Biochemist: The target is a bacterial MobA-like NTP transferase domain-containing protein, with this sequence: MNKIVGLLLAAGSARRFGGNKLLQRLPDGELIIAASARTLATSTDRCIALIRPDQPQLRHTLTNLGIECIEVIHADEGMGVTLASGVQATHEAAGWLVALGDMPCIKPDTVRAVAKAIRLGADIAAPFHEGQRGHPVGFAARWGEALSVLTGDTGARNILREQANAIVRVPVNDSGCLLDIDTPADLQALSSTQGFA

The starting minibinder is: STPEERAALIDRYLQQALLHILEIAELDPESEFAREAFRRVQELERLLPEGRATPEQAEAFYREVRRGLEEARREAAARQ

The predicted pose of the binder on its target:
Amino acid sequence: MNKIVGLLLAAGSARRFGGNKLLQRLPDGELIIAASARTLATSTDRCIALIRPDQPQLRHTLTNLGIECIEVIHADEGMGVTLASGVQATHEAAGWLVALGDMPCIKPDTVRAVAKAIRLGADIAAPFHEGQRGHPVGFAARWGEALSVLTGDTGARNILREQANAIVRVPVNDSGCLLDIDTPADLQALSSTQGFA
Amino acid sequence: STPEERAALIDRYLQQALLHILEIAELDPESEFAREAFRRVQELERLLPEGRATPEQAEAFYREVRRGLEEARREAAARQ
Repeated sequence: MNKIVGLLLAAGSARRFGGNKLLQRLPDGELIIAASARTLATSTDRCIALIRPDQPQLRHTLTNLGIECIEVIHADEGMGVTLASGVQATHEAAGWLVALGDMPCIKPDTVRAVAKAIRLGADIAAPFHEGQRGHPVGFAARWGEALSVLTGDTGARNILREQANAIVRVPVNDSGCLLDIDTPADLQALSSTQGFA
Repeated sequence: STPEERAALIDRYLQQALLHILEIAELDPESEFAREAFRRVQELERLLPEGRATPEQAEAFYREVRRGLEEARREAAARQ
């Protein structure tokens, strides 16, 4: 049975929180990275987190959740290198769902719907909420060669632009698929909504 | 109606059909109906920019998928 692999991109260097934002806590006390990782891991057949070297607390958090980690030595060169590393490590996958570590509010049903579209034969699938393309983005196995050679900071964005008309649009009622946590104000806004995750 | 309005209506039917197809596949992972219906959504999506799909085709397809979902729901409920 072919596995759909969730790739959690967590090798960014956002310093706006005075440290790694992925280790900040949501209003319910859960770490941002833990929420993002749990949703992806419970909604795909295998989950691999891509992290920077020298992130012992992040790695510890992820491994305690049972999530495999890959250290991306050249993560500073851009998200393309990070994604390519994950694809290279899983070249026999049936497909990949590419998720960001700073998006803790995505519903499991959203992730499962994208994965199901890939299993039904979509080459590329993404959730759409109120007309906007969200995350995670799914890629079928035939994209493995192209993804494995990505470099730079444009990453898969160029593929998605060139393939925009071929992306299977999975409608979801999930504003979390559009919501990355970038600033303390973003995190404070979650306190007023309660019930995320 | 304009070509843009017709395309938007067709697209709305196809998106609603896709939601139903995904639910059918959740209820029955081995559904041949869902697999074939998904292939037909993709085929209709490819025809849309070429002006070769009609609102009537998309609506008829959506109604077929909706009936398939109702049947899948009944079968799932009977298994409980």

All structures and shifts in binding here are computed predictions, with no measurement to confirm them.

What does Q15D do?

Structural biologist: It is predicted to destabilize the complex. Gln15, in the binder's first helix, rests against target Pro171. Asp15 keeps that contact and forms a salt bridge with target Arg169, but binder Glu45 loses its own bridge to that arginine, and binder Glu26 stops packing against target Lys116. The new charge may simply displace an existing partner. The starting design remains our template, the best so far.

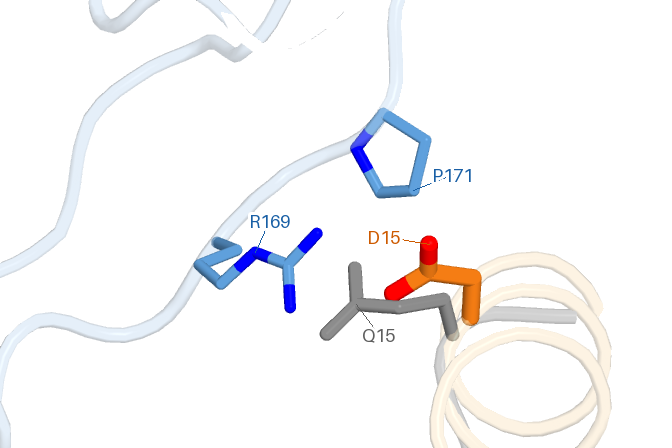
Q15D is shown near target Arg169 and Pro171, with the old side chain gray, the new one orange and target residues blue. Only one of the repeated predictions is pictured each time, with dashes for its possible hydrogen bonds; the description keeps to bonds found in a majority of the models.

Biochemist: How about E26M, farther along that helix?

Structural biologist: The modelled interaction gets weaker. Glu26 lies against target Lys116 and pairs with its charge, whereas Met26 contacts target Ala113. That small nonpolar contact apparently cannot replace the salt bridge.

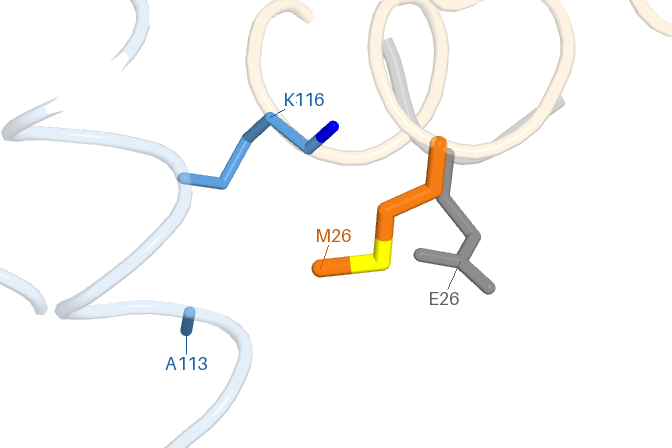
E26M is shown with target Ala113 and Lys116.

Biochemist: And E45Q, in the second helix?

Structural biologist: Predicted binding is about the same, so the template stays. Glu45 forms a salt bridge with target Arg169, which neutral Gln45 only grazes. This bridge seems dispensable, perhaps because binder Asp11 also pairs with that arginine.

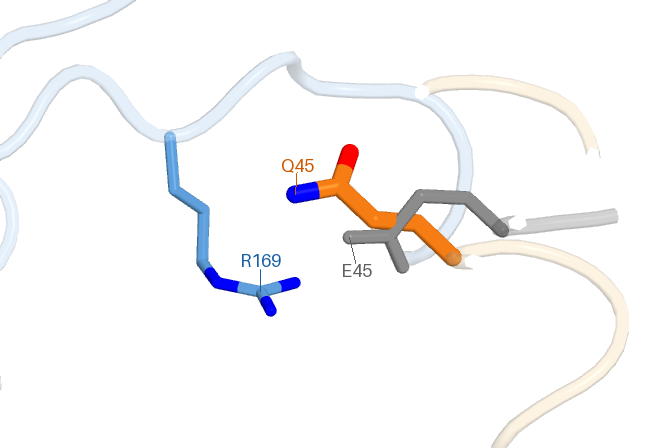
E45Q is shown with target Arg169.

Biochemist: What happens with E26I?

Structural biologist: It is computed to be strongly unfavorable. Ile26 hardly reaches target Lys116, giving up both the packing and the charge pairing of glutamate. It may fare worse than methionine because its short, branched side chain finds no substitute contact.

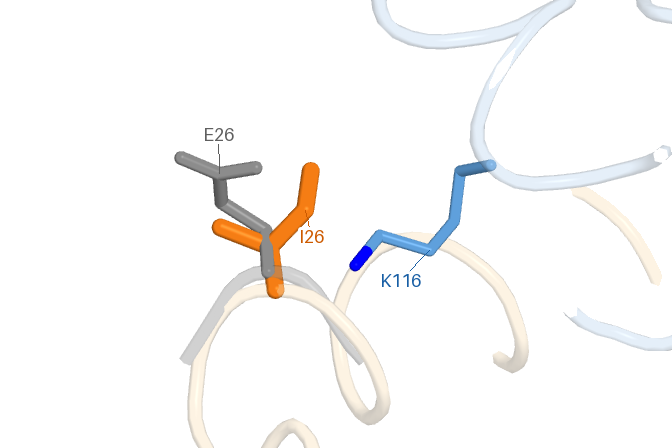
E26I is shown with target Lys116.

Biochemist: What about F38S?

Structural biologist: It is predicted to diminish binding sharply. From the second helix, Phe38 nestles against target Ala117, Leu120, Gly121, Ala122 and Val168. The mutant cannot be placed reliably on the target, so its contacts are unknown, but serine is probably too small and polar to cover this hydrophobic patch.

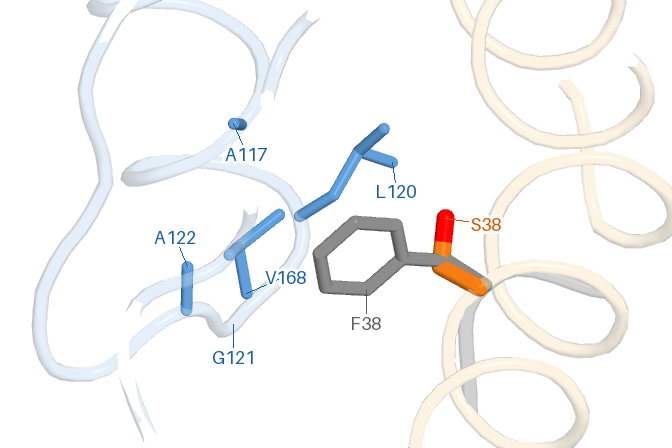
F38S is overlaid on the template's pose, with target Ala117, Leu120, Gly121, Ala122 and Val168.

Biochemist: And F38Y at the same position?

Structural biologist: The modelled interaction gets much weaker, again without a trustworthy bound arrangement. Tyrosine keeps the ring but adds a hydroxyl, which may crowd the patch or become buried without a hydrogen-bond partner.

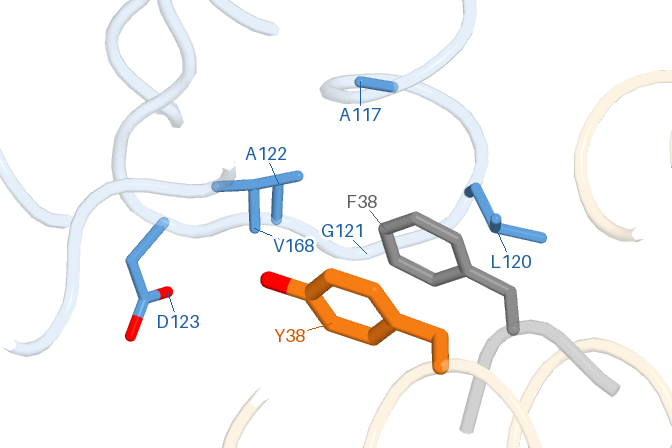
F38Y is shown with target Ala117, Leu120, Gly121, Ala122, Asp123 and Val168.

Biochemist: How does L18Y fare?

Structural biologist: It is predicted to destabilize the complex severely. Leu18, in the first helix, skims the target strand from Val168 to Pro171. How the mutant would dock is uncertain; there may be too little room for an aromatic ring.

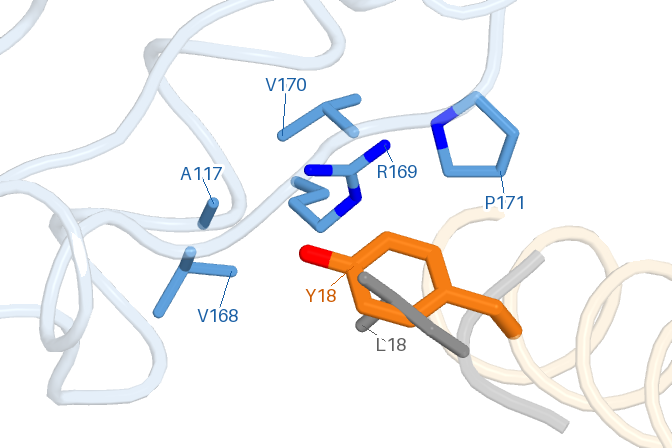
L18Y is shown with target Ala117, Val168, Arg169, Val170 and Pro171.

Biochemist: What does F38L give?

Structural biologist: It is computed to be roughly neutral, and the template keeps phenylalanine. Leu38 loses target Ala117 but covers the rest of the patch. Meanwhile, binder Leu18 settles against target Val168, and binder Arg35 and Gln42 hydrogen-bond to the backbones of target Arg119 and Asp123, respectively. Nonpolar bulk seems to matter more here than aromaticity, though those added contacts may compensate.

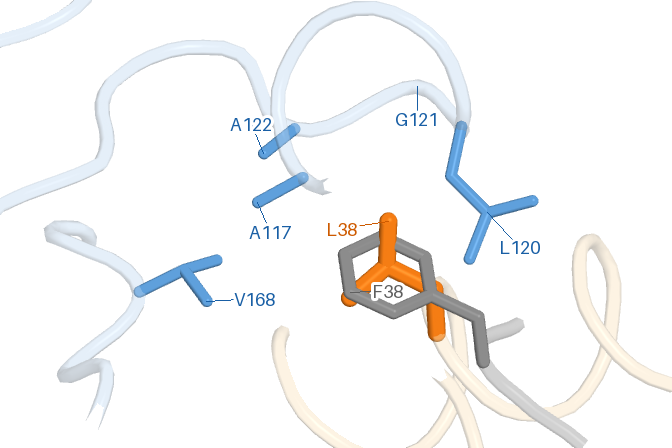
F38L is shown with target Ala117, Leu120, Gly121, Ala122 and Val168.

Biochemist: And R35T, a helical turn away?

Structural biologist: The modelled interaction hardly changes, so the swap is not kept. Both arginine and threonine only brush target Leu120, suggesting that this side chain contributes little in the template.

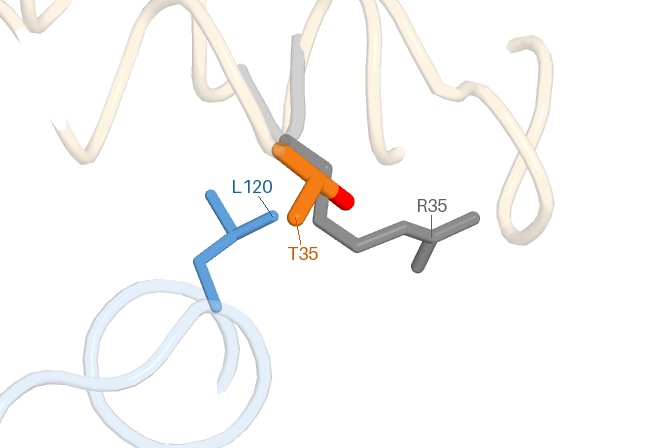
R35T is shown with target Leu120.

Biochemist: What about A34F, next door?

Structural biologist: It is predicted to diminish binding greatly. Ala34 makes only glancing contact with target Leu120, and the mutant has no dependable placement. A large ring may keep the second helix from seating against the target.

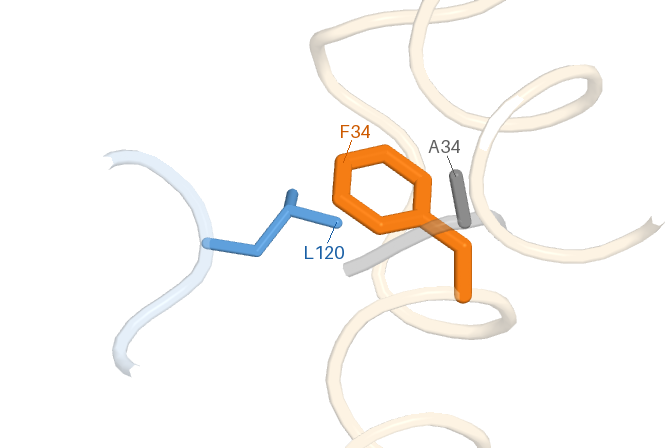
A34F is shown with target Leu120.

Biochemist: How does E26D compare with the template?

Structural biologist: Predicted binding is essentially unchanged, and Glu26 stays. Though shorter, Asp26 preserves both the packing and the salt bridge with target Lys116. Taken with methionine and isoleucine, this suggests that negative charge matters more than length.

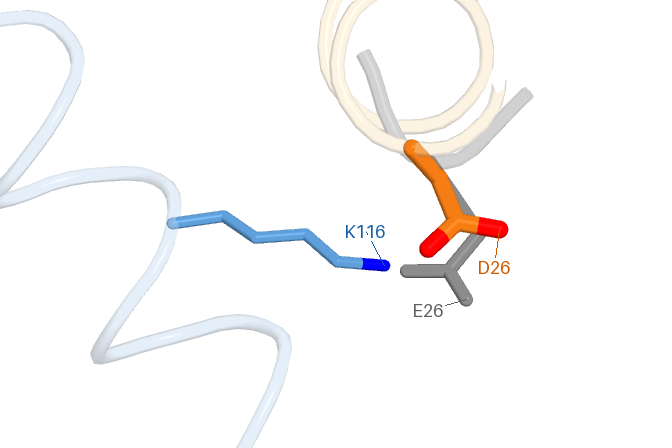
E26D is shown with target Lys116.

Biochemist: What does P29D do?

Structural biologist: It is predicted to stabilize the complex, and this mutant becomes the template. The position lies in the loop between the first two helices, where neither proline nor aspartate holds a steady target contact in this comparison. The contacts therefore don't explain the gain; altered loop flexibility or longer-range electrostatic attraction might.

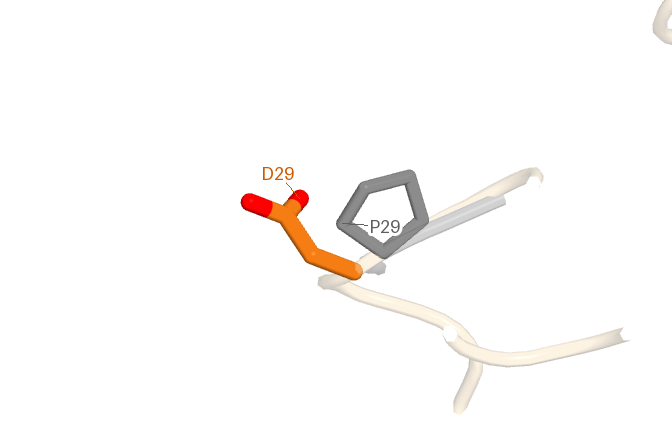
P29D is shown, with no target residue close enough to draw.

Biochemist: And F38H on that template?

Structural biologist: It is computed to be highly unfavorable. Phe38 here covers target Leu120, Gly121, Ala122 and Val168, while the histidine mutant yields no convincing docked structure. As with serine and tyrosine, a polar group seems poorly suited to this patch.

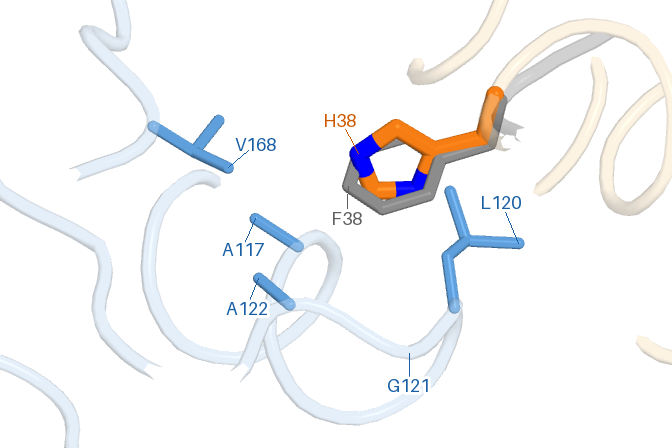
F38H is overlaid on the template's pose, with target Ala117, Leu120, Gly121, Ala122 and Val168.

Biochemist: What about L22M, in the first helix?

Structural biologist: The modelled interaction gets far weaker. Leu22 sits against target Lys116 and Ala117. Met22 keeps the lysine but trades Ala117 for target Ala113, and binder Gln15 loses its packing with target Pro171. Both side chains are hydrophobic, so leucine's branched shape probably matters for seating the helix.

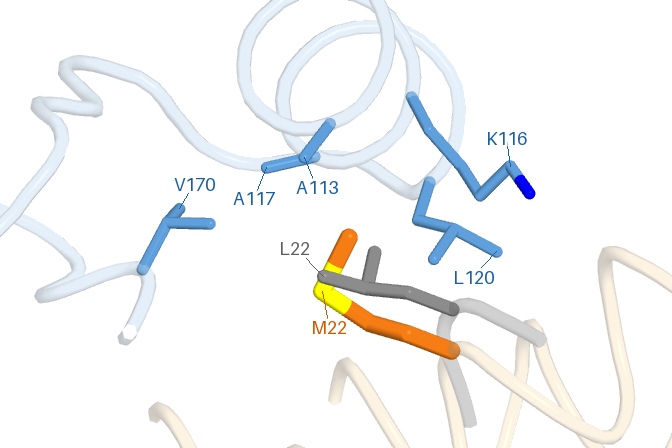
L22M is shown with target Ala113, Lys116, Ala117, Leu120 and Val170.

Biochemist: What comes of R63E?

Structural biologist: It is computed to make little difference and is not carried forward. Neither residue at this third-helix position has a lasting contact with the target, which may be why the charge reversal is tolerated.

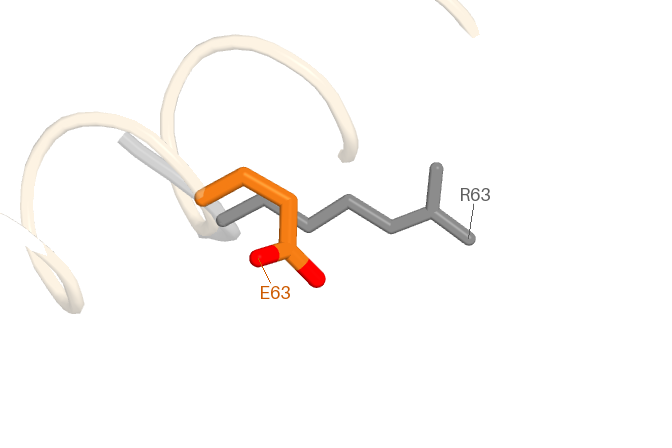
R63E is shown, with no target residue near enough to draw.

Biochemist: And P49Q, in the second helix?

Structural biologist: It is predicted to boost binding, and it joins P29D in the template. Pro49 has no persistent target contact, whereas Gln49 leans against target Asn165 and hydrogen-bonds to its backbone. The longer, amide-tipped side chain plausibly extends the interface, and removing proline may also help the helix.

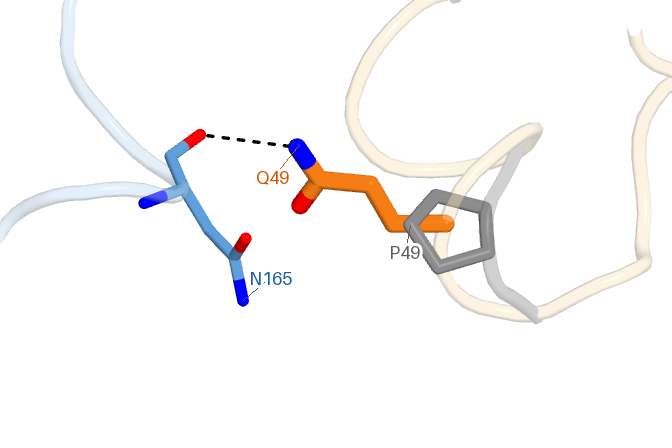
P49Q is shown with target Asn165.

Biochemist: What does A25G do?

Structural biologist: The modelled interaction stays about level, so the template keeps alanine. Ala25, in the first helix, tucks against target Lys116 and Leu120. Glycine gives up that packing but makes a backbone hydrogen bond to Lys116, while binder Gln15 loses its hydrogen bond to the backbone of target Arg169. The gain and losses may roughly cancel.

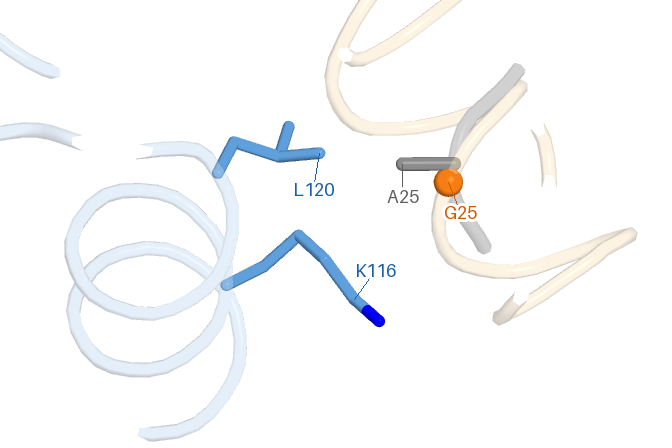
A25G is shown with target Lys116 and Leu120.

Biochemist: Which design comes out best overall?

Structural biologist: The P29D/P49Q mutant, which is predicted to bind better than the starting design and has a confidently modelled interface: STPEERAALIDRYLQQALLHILEIAELDDESEFAREAFRRVQELERLLQEGRATPEQAEAFYREVRRGLEEARREAAARQ

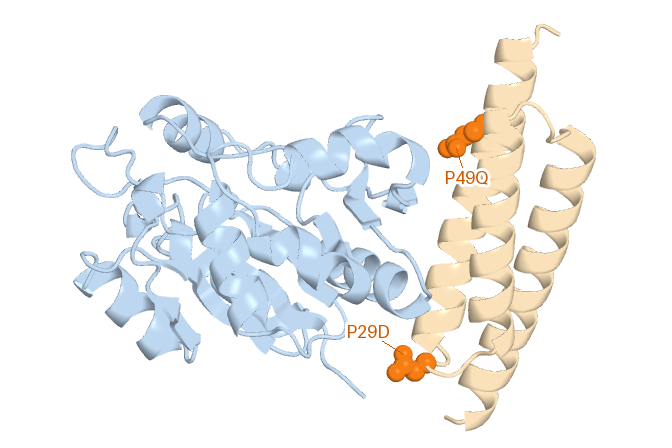
The whole final complex is shown with the target pale blue, the binder pale orange and the P29D/P49Q side chains as orange spheres.

Biochemist: So what does this target want from a binder?

Structural biologist: The predictions favor a closely fitted nonpolar center. Binder position 38 needs phenylalanine or leucine against target Leu120, Gly121, Ala122 and Val168, and position 22 favors leucine against target Lys116 and Ala117. Binder Leu19 adds packing against target Pro171, and binder Ala25 against target Lys116 and Leu120.

Around that center, they favor acids facing the target's positive charges. Target Lys116 pairs with glutamate or aspartate at binder position 26 in the earlier models, and with binder Asp29 in the final one, a possible clue to that swap's benefit. Target Arg169 pairs with binder Asp11 and Glu45, although the latter can be neutral. Glutamines at binder positions 15 and 49 supply hydrogen bonds to the target backbone at Arg169 and Asn165.

The predictions argue against polar side chains at binder position 38, nonpolar ones at 26, bulky rings at 18 or 34, methionine at 22 and aspartate at 15.